# Tuning a nanobody against DsrE, one mutation at a time

The surface this nanobody covers on DsrE, a sulfur reduction protein from Sulfobacillus, is a patchwork of helices, strands and loops. Acidic side chains are scattered across it, mixed with lysines, glutamines and a few hydrophobic residues.

The target's sequence: MAKLLVLIVSGPNDPAKVKAGLGFSIVSQQSEQVDDVKICFFADGVEVLAPGAIQPFESLIHKVQELGIFTMACQLHAEQKHLDDVIRKEQPTIDLHYVGEDLVKALTEGYQFVSF

The starting nanobody: QVQLQESGGGLVQPGGSLRLSCAASGSDLNIDYMGWYRQTPGNQRELVATITSGGLTAYADSLKGRFTISRENAENTVYLQMNSLKPEDTAIYYCKYKIEVARIIYAVYWGQGTQVTVSS

Folding the sequences together gives this model.
Amino acid sequence: MAKLLVLIVSGPNDPAKVKAGLGFSIVSQQSEQVDDVKICFFADGVEVLAPGAIQPFESLIHKVQELGIFTMACQLHAEQKHLDDVIRKEQPTIDLHYVGEDLVKALTEGYQFVSF
Amino acid sequence: QVQLQESGGGLVQPGGSLRLSCAASGSDLNIDYMGWYRQTPGNQRELVATITSGGLTAYADSLKGRFTISRENAENTVYLQMNSLKPEDTAIYYCKYKIEVARIIYAVYWGQGTQVTVSS
Repeated sequence: MAKLLVLIVSGPNDPAKVKAGLGFSIVSQQSEQVDDVKICFFADGVEVLAPGAIQPFESLIHKVQELGIFTMACQLHAEQKHLDDVIRKEQPTIDLHYVGEDLVKALTEGYQFVSF
Repeated sequence: QVQLQESGGGLVQPGGSLRLSCAASGSDLNIDYMGWYRQTPGNQRELVATITSGGLTAYADSLKGRFTISRENAENTVYLQMNSLKPEDTAIYYCKYKIEVARIIYAVYWGQGTQVTVSS
């Protein structure tokens, strides 16, 4: 059974890629062929979570949450963009932290990475 | 090692009801979510319902409110209430648990399955 980690690296200026990553996560989580799906908002992808940028993606993010898909965002990239406080406040279901060790651990645990 | 045990399956007439349960063996389990899948011969397992640790539920669209998932955390148990059963609901029903075993690492467990048969 596959294990999937979806990196959302595209920002809100590329909504097609962001929506594709979220949609693929949703389809994958519902498949019996996939044991686990994780999402990580990374690099410019953290900008998707900002209050002024998130609206086009909200329905997909709600579905992700309903399906219990573990979702994290890189705290380092959020800090560099001055978004860490607002994301932590407005998106409490998204695990905002320094993700480097988590991504390496997921890799060694056999997660297949796909970036959007 | 965690083991899952389904119960509550059986033979029922169309329009009837069944309540499935699935209990996990083990102590101090950090269960991330629980779910039910079903399988007919020659087909892949399909999602029926899931429930998160926070109580959020999701259902397959085709079930249209006939089924209700719930969980009892104190007993590590998930339930599926199936009402208004139809012959097309005949399948083997499997429970699935995701248990957090380390930061961001989950172990996935499947039950052995319980047969549900809906026929006159």

Numbering runs sequentially along each chain, without an antibody scheme. All structures and outcomes here come from computation, not experiment.

At the outset, the binder's framework residues Gln44, Arg45 and Leu47 meet the target's Gln30 and Glu32, while most other contacts come from the CDR3 loop. Each trial mutates the running best, initially this starting design.

## Tryptophan in place of Ile105

Would tryptophan in place of the binder's Ile105 be worth keeping? Not especially; predicted binding barely changes. This CDR3 isoleucine rests against the target's Lys105 and Glu109. Tryptophan also reaches target Lys38, Ala106 and Tyr111, and binder Ala58 meets target Leu67. However, binder Arg103 stops packing on target His97 and Asp102, which may cancel the gains.

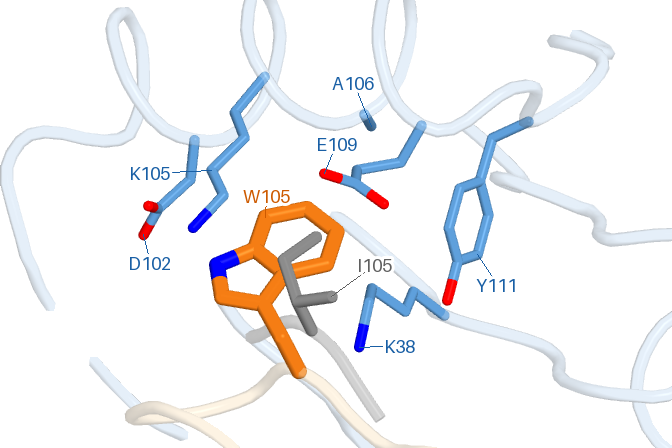
Tryptophan (orange) replaces Ile105 (gray), with target residues including Lys105, Glu109 and Tyr111 in blue. In every panel, a dashed line is a polar contact in that particular model; a bond that most other predictions lack is treated as absent in the text.

## Serine in place of Lys98

What's the call on serine in place of the binder's Lys98: keep, cut or indifferent? Cut; predicted binding worsens sharply. This CDR3 lysine forms a salt bridge with the target's Asp36. Serine has neither the reach nor the charge for that, and the variant finds no reliable binding position.

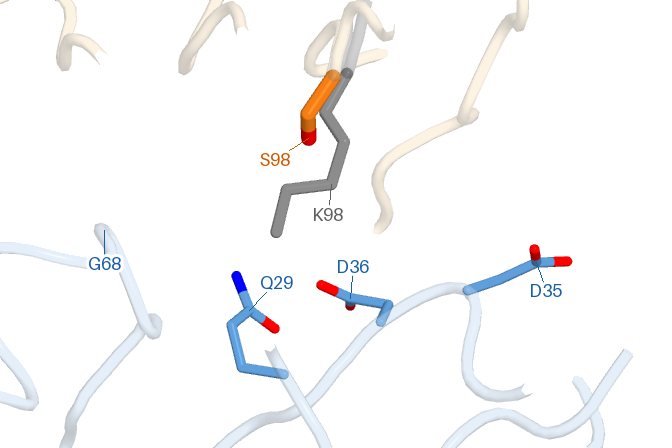
Serine replaces Lys98, shown with target Gln29, Asp35 and Asp36.

## Aspartate in place of Lys98

Should we expect weaker binding with aspartate in place of the binder's Lys98? Yes, much weaker, and again no convincing complex emerges. Aspartate would bring negative charge toward the target's Asp36. Since neutral serine also fares badly, losing the salt bridge may be explanation enough.

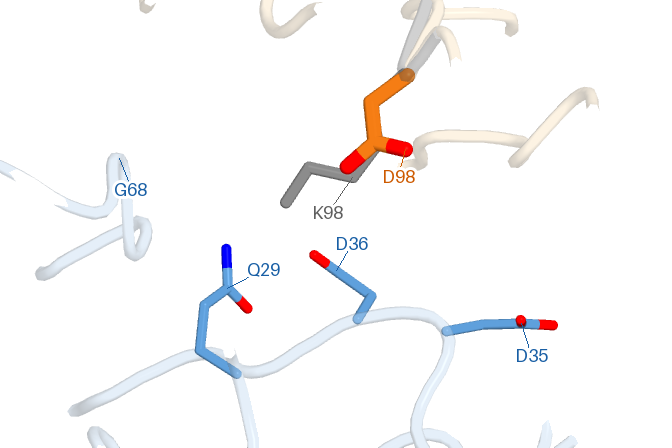
Aspartate replaces Lys98, laid onto the earlier design's pose with target Asp35 and Asp36.

## Leucine in place of Tyr106

Is the binder improved by leucine in place of its Tyr106? It appears not; predicted binding stays level. This CDR3 tyrosine only grazes the target's Asp36, Lys38 and Phe70, and leucine is similarly peripheral, so there seems little to lose. Binder Lys98 gains hydrogen bonds to target Gln29 and the Asp35 backbone, without a net benefit.

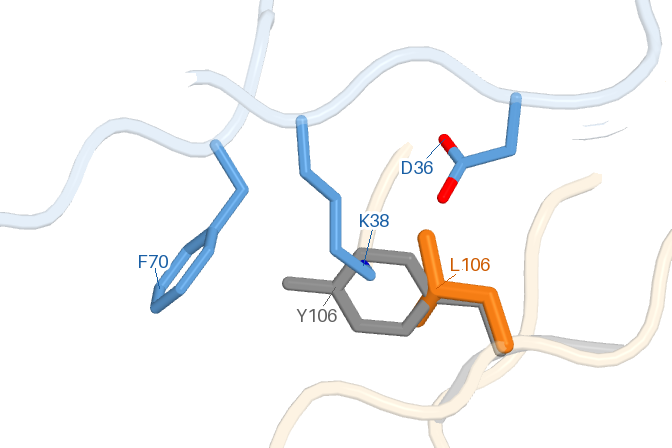
Leucine replaces Tyr106, shown with target Asp36, Lys38 and Phe70.

## Asparagine in place of Lys96

True or false: asparagine in place of the binder's Lys96 would boost affinity? False; predicted affinity drops steeply, with no dependable docking arrangement. This CDR3 lysine merely brushes the target's Val34 and Asp35, too little contact to explain the loss. Its charge may complement the acidic surface from a distance.

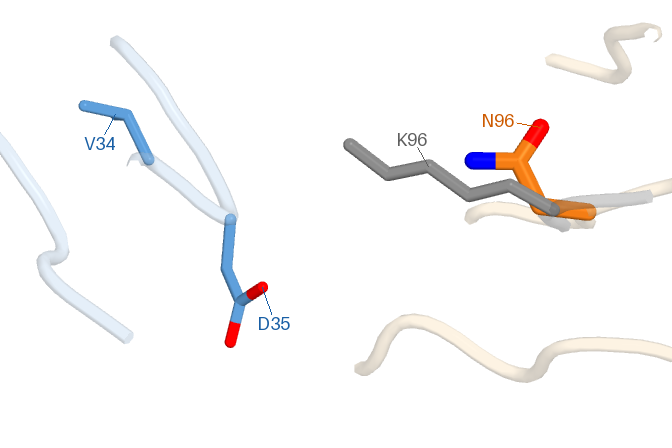
Asparagine replaces Lys96, shown with target Val34 and Asp35.

## Proline in place of Met34

How does predicted affinity respond to proline in place of the binder's Met34? It falls a long way, and the model cannot place the binder with confidence. This CDR1 methionine makes no lasting contact with the target. It typically points into a nanobody's core, where proline could disrupt both packing and backbone hydrogen bonding.

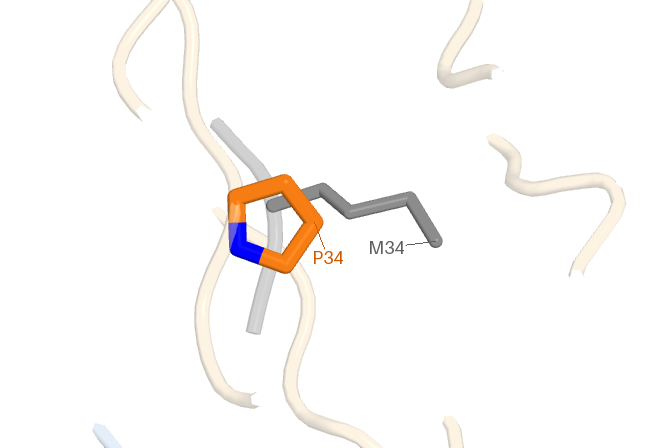
Proline replaces Met34, with no target residue close enough to draw.

## Tryptophan in place of Asp32

Is tryptophan in place of the binder's Asp32 worth adopting? Yes, predicted binding improves, and this becomes the running best. The CDR1 aspartate hardly reaches the target's Gly68. Tryptophan hydrogen-bonds to that glycine's backbone and packs against target Phe70, while binder Lys98 gains a hydrogen bond to target Gln29. A large ring with a hydrogen-bond donor seems well suited to an exposed backbone beside an aromatic side chain.

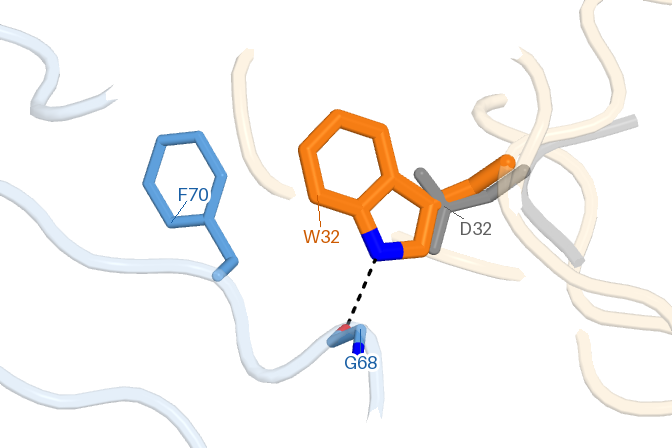
Tryptophan replaces Asp32, shown with target Gly68 and Phe70.

## Lysine in place of Ile105

Keep, cut or indifferent on lysine in place of the binder's Ile105? Cut; predicted binding is far worse, and no trustworthy pose remains. Isoleucine lies against the target's Lys105 and Glu109. A lysine might have paired with the glutamate, but repulsion from the target's lysine, or the cost of burying a charge, may dominate.

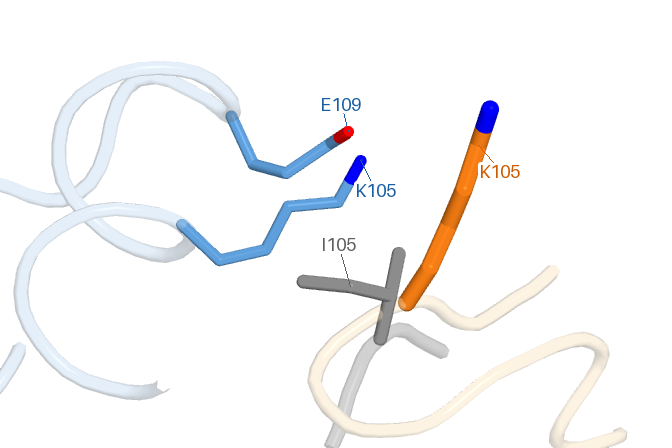
Lysine replaces Ile105, shown with target Lys105 and Glu109.

## Serine in place of Tyr106

Would we expect serine in place of the binder's Tyr106 to weaken binding? No, comparable binding is expected. Tyrosine now packs against the target's Phe70. Serine instead hydrogen-bonds to target Lys38 and, through backbone interactions, to Lys3 and Tyr111. Nearby contacts reshuffle: binder Ile104 gains packing but loses its backbone bond to target Lys38, and binder Arg103 loses its salt bridge to target Asp102. The exchanges seem to even out.

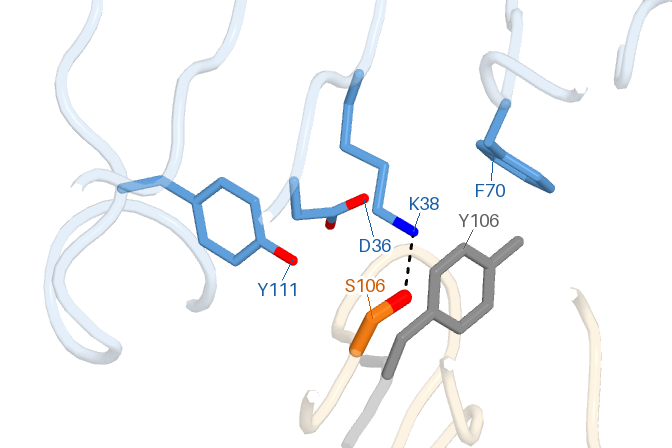
Serine replaces Tyr106, shown with target Lys38, Phe70 and Tyr111.

## Asparagine in place of Ala107

Does asparagine in place of the binder's Ala107 improve the design? Apparently not; predicted binding is essentially unchanged. Neither side chain makes steady contact with the target from this CDR3 position, so the added amide presumably has no partner there.

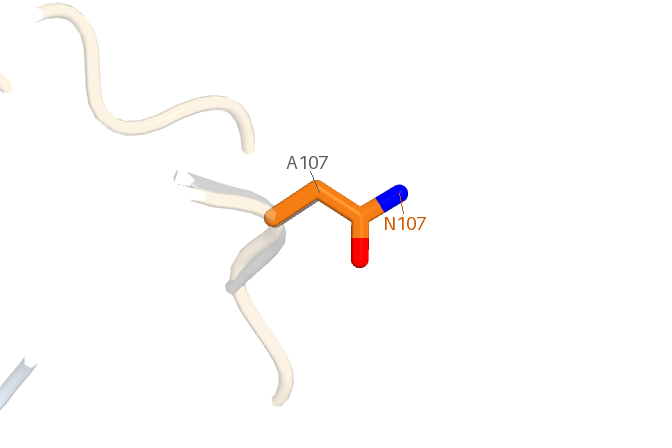
Asparagine replaces Ala107, with no target residue close enough to draw.

## Leucine in place of Tyr33

True or false: leucine in place of the binder's Tyr33 would raise affinity? True; predicted affinity rises substantially, and leucine joins Trp32 in the running best. Both side chains only skim the target's Gln29, Leu67 and Gly68 from CDR1, so their own contacts don't explain the gain. Binder Tyr106 does begin packing against target Asp36, hinting that the smaller residue lets the loops settle more closely.

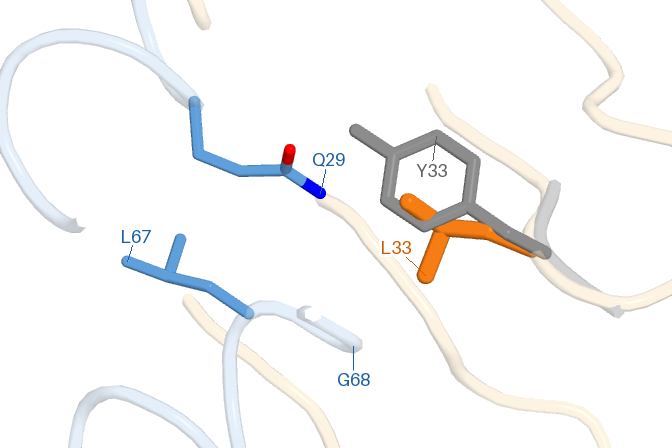
Leucine replaces Tyr33, shown with target Gln29, Leu67 and Gly68.

## Leucine in place of Ile105

What happens to predicted affinity with leucine in place of the binder's Ile105? It holds steady. Leucine has the same size and oily character as isoleucine, and it too rests on the target's Lys105 and Glu109. Binder Arg103 adds a hydrogen bond to target His97, to no clear advantage.

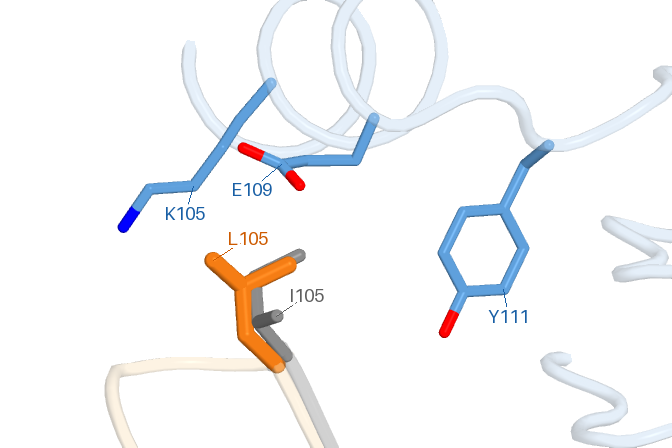
Leucine replaces Ile105, shown with target Lys105, Glu109 and Tyr111.

## Lysine in place of Thr57

Would lysine in place of the binder's Thr57 earn its keep? Not really; predicted binding hardly moves. This CDR2 threonine makes only glancing contact with the target's Glu66, and so does lysine. Opposite charges look promising, but no salt bridge forms.

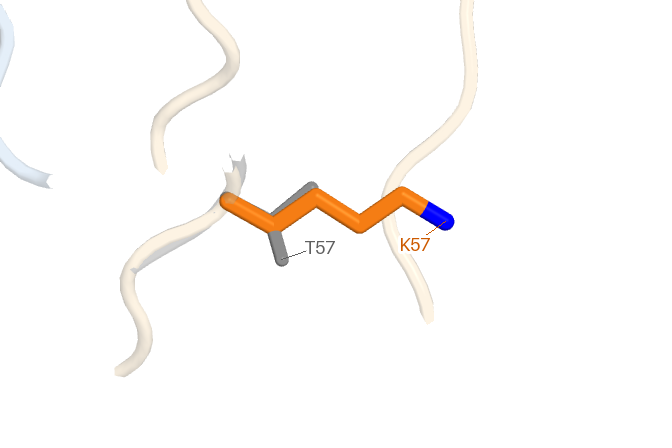
Lysine replaces Thr57, with no target residue close enough to draw.

## Glutamine in place of Lys96

What's the verdict on glutamine in place of the binder's Lys96? Cut; predicted binding deteriorates badly, leaving no credible pose. Glutamine is closer to lysine's length than asparagine, yet fares similarly. Lysine's faint contact with the target's Val34 and Asp35 still explains little, but both replacements remove a positive charge, which may be what matters.

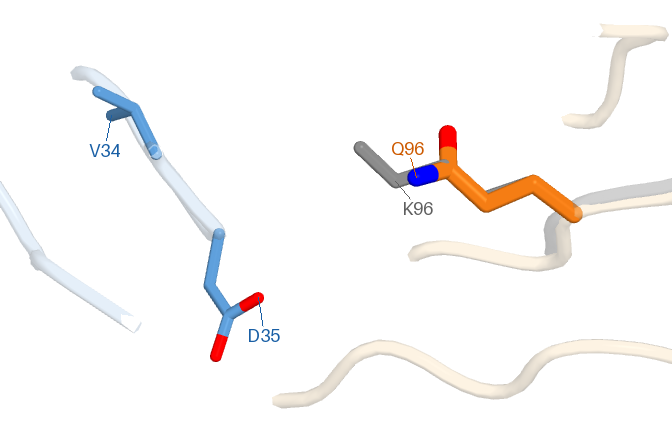
Glutamine replaces Lys96, laid onto the earlier design's pose with target Val34 and Asp35.

## Threonine in place of Ile105

Is weaker binding expected with threonine in place of the binder's Ile105? No, it should be about the same. Threonine keeps the packing against the target's Glu109 and hydrogen-bonds to both that residue and target Lys105. Polar contacts apparently substitute for hydrophobic ones here, and every uncharged replacement tried is tolerated.

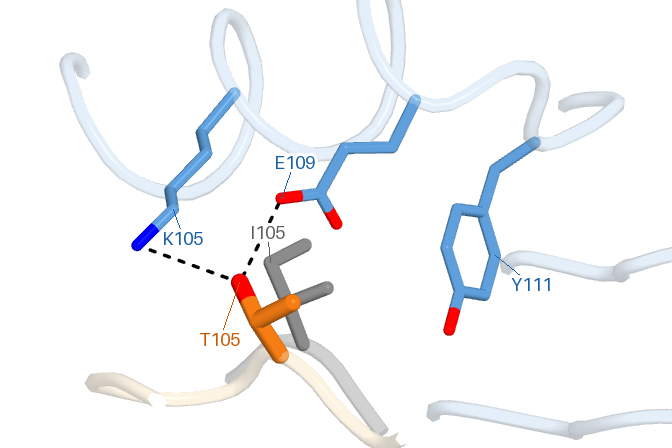
Threonine replaces Ile105, shown with target Lys105, Glu109 and Tyr111.

## Arginine in place of Tyr106

Is the binder better for having arginine in place of its Tyr106? It appears not; predicted binding worsens greatly. Tyrosine by now lies against the target's Asp36 and Phe70. Arginine keeps the Phe70 contact but brings positive charge close to target Lys38, a likely source of repulsion. Binder Lys98 and Ile104 also lose their packing on target Asp36 and Lys38, respectively.

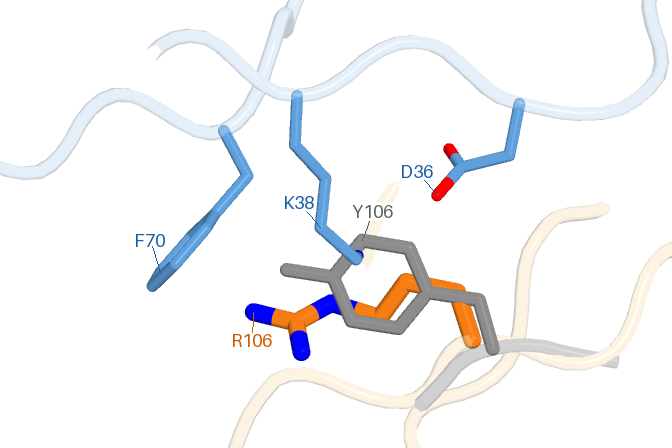
Arginine replaces Tyr106, shown with target Asp36, Lys38 and Phe70.

## Asparagine in place of Tyr106

True or false: asparagine in place of the binder's Tyr106 would strengthen binding? False; predicted affinity goes down. Asparagine gives up tyrosine's packing on the target's Asp36 and Phe70, and binder Lys98 stops packing on that aspartate too. Leucine and serine were tolerated, but before Leu33 arrived, so tyrosine may matter more now that it also rests on Asp36.

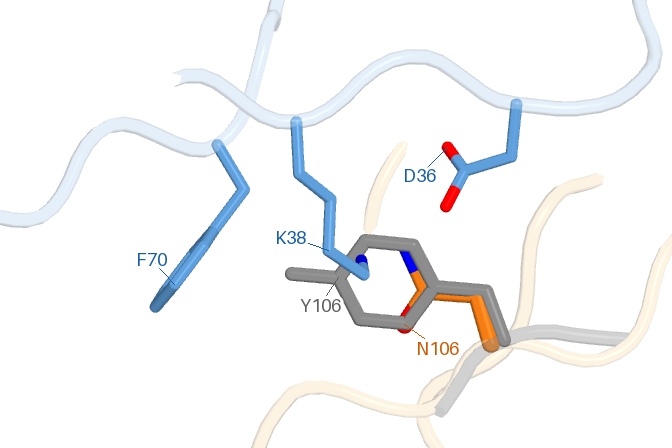
Asparagine replaces Tyr106, shown with target Asp36, Lys38 and Phe70.

## Serine in place of Thr52

Which way does predicted affinity move with serine in place of the binder's Thr52? It falls. This CDR2 threonine lightly touches the target's Gln65, Glu66 and Gly68, whereas serine makes no consistent contact. Such faint contacts are an incomplete explanation, and threonine's methyl group may also help shape the loop.

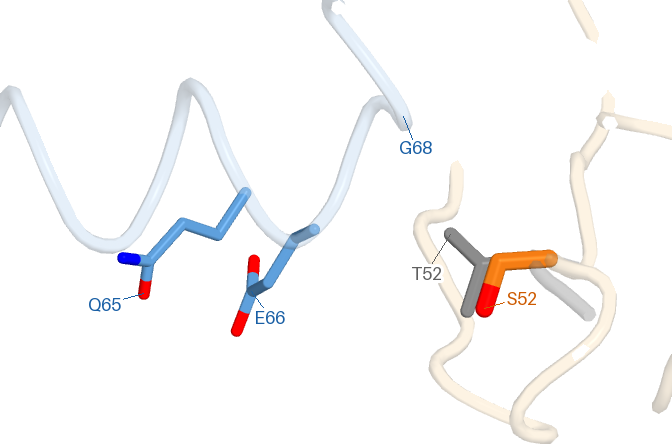
Serine replaces Thr52, shown with target Gln65, Glu66 and Gly68.

## What this target wants from a binder

The best design overall carries tryptophan in place of Asp32 and leucine in place of Tyr33. It is predicted to bind far better than the start, with a confidently modelled interface.

Its sequence: QVQLQESGGGLVQPGGSLRLSCAASGSDLNIWLMGWYRQTPGNQRELVATITSGGLTAYADSLKGRFTISRENAENTVYLQMNSLKPEDTAIYYCKYKIEVARIIYAVYWGQGTQVTVSS

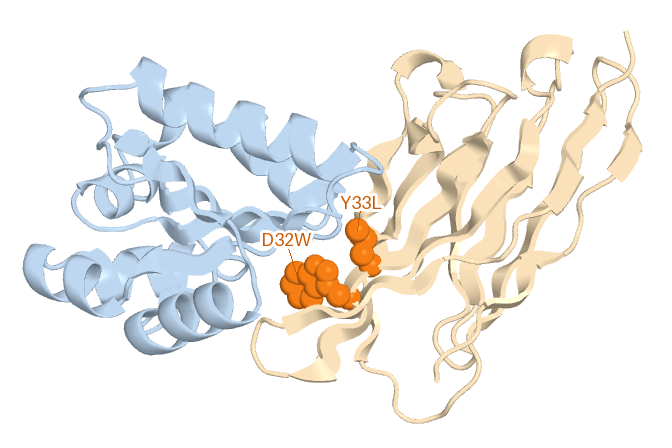
The final complex, with the target in pale blue, the binder in pale orange and the mutated side chains as orange spheres.

In the binder's CDR1, the predictions favor tryptophan at 32, engaging the target's Gly68 backbone and Phe70, and leucine over tyrosine at 33. In CDR3, they favor lysine at 98, paired with target Asp36, and lysine at 96 despite its sparse contacts. Binder Tyr106 is best left against target Asp36 and Phe70, while binder position 105 accepts uncharged side chains of varied size.

The modelled interface also rests on residues never mutated here. Binder Arg103 forms salt bridges with target Asp95 and Asp102, and binder Ile104 packs on target Lys38, Phe70 and Asp102. Binder Arg45 pairs with target Glu32, and binder Leu56 and Ala58 cover target Gln65 to Leu67.

The predictions argue against removing the binder's charges at 96 and 98, adding positive charge at 105 or 106 near the target's lysines, putting proline at 34, or trimming Thr52 to serine.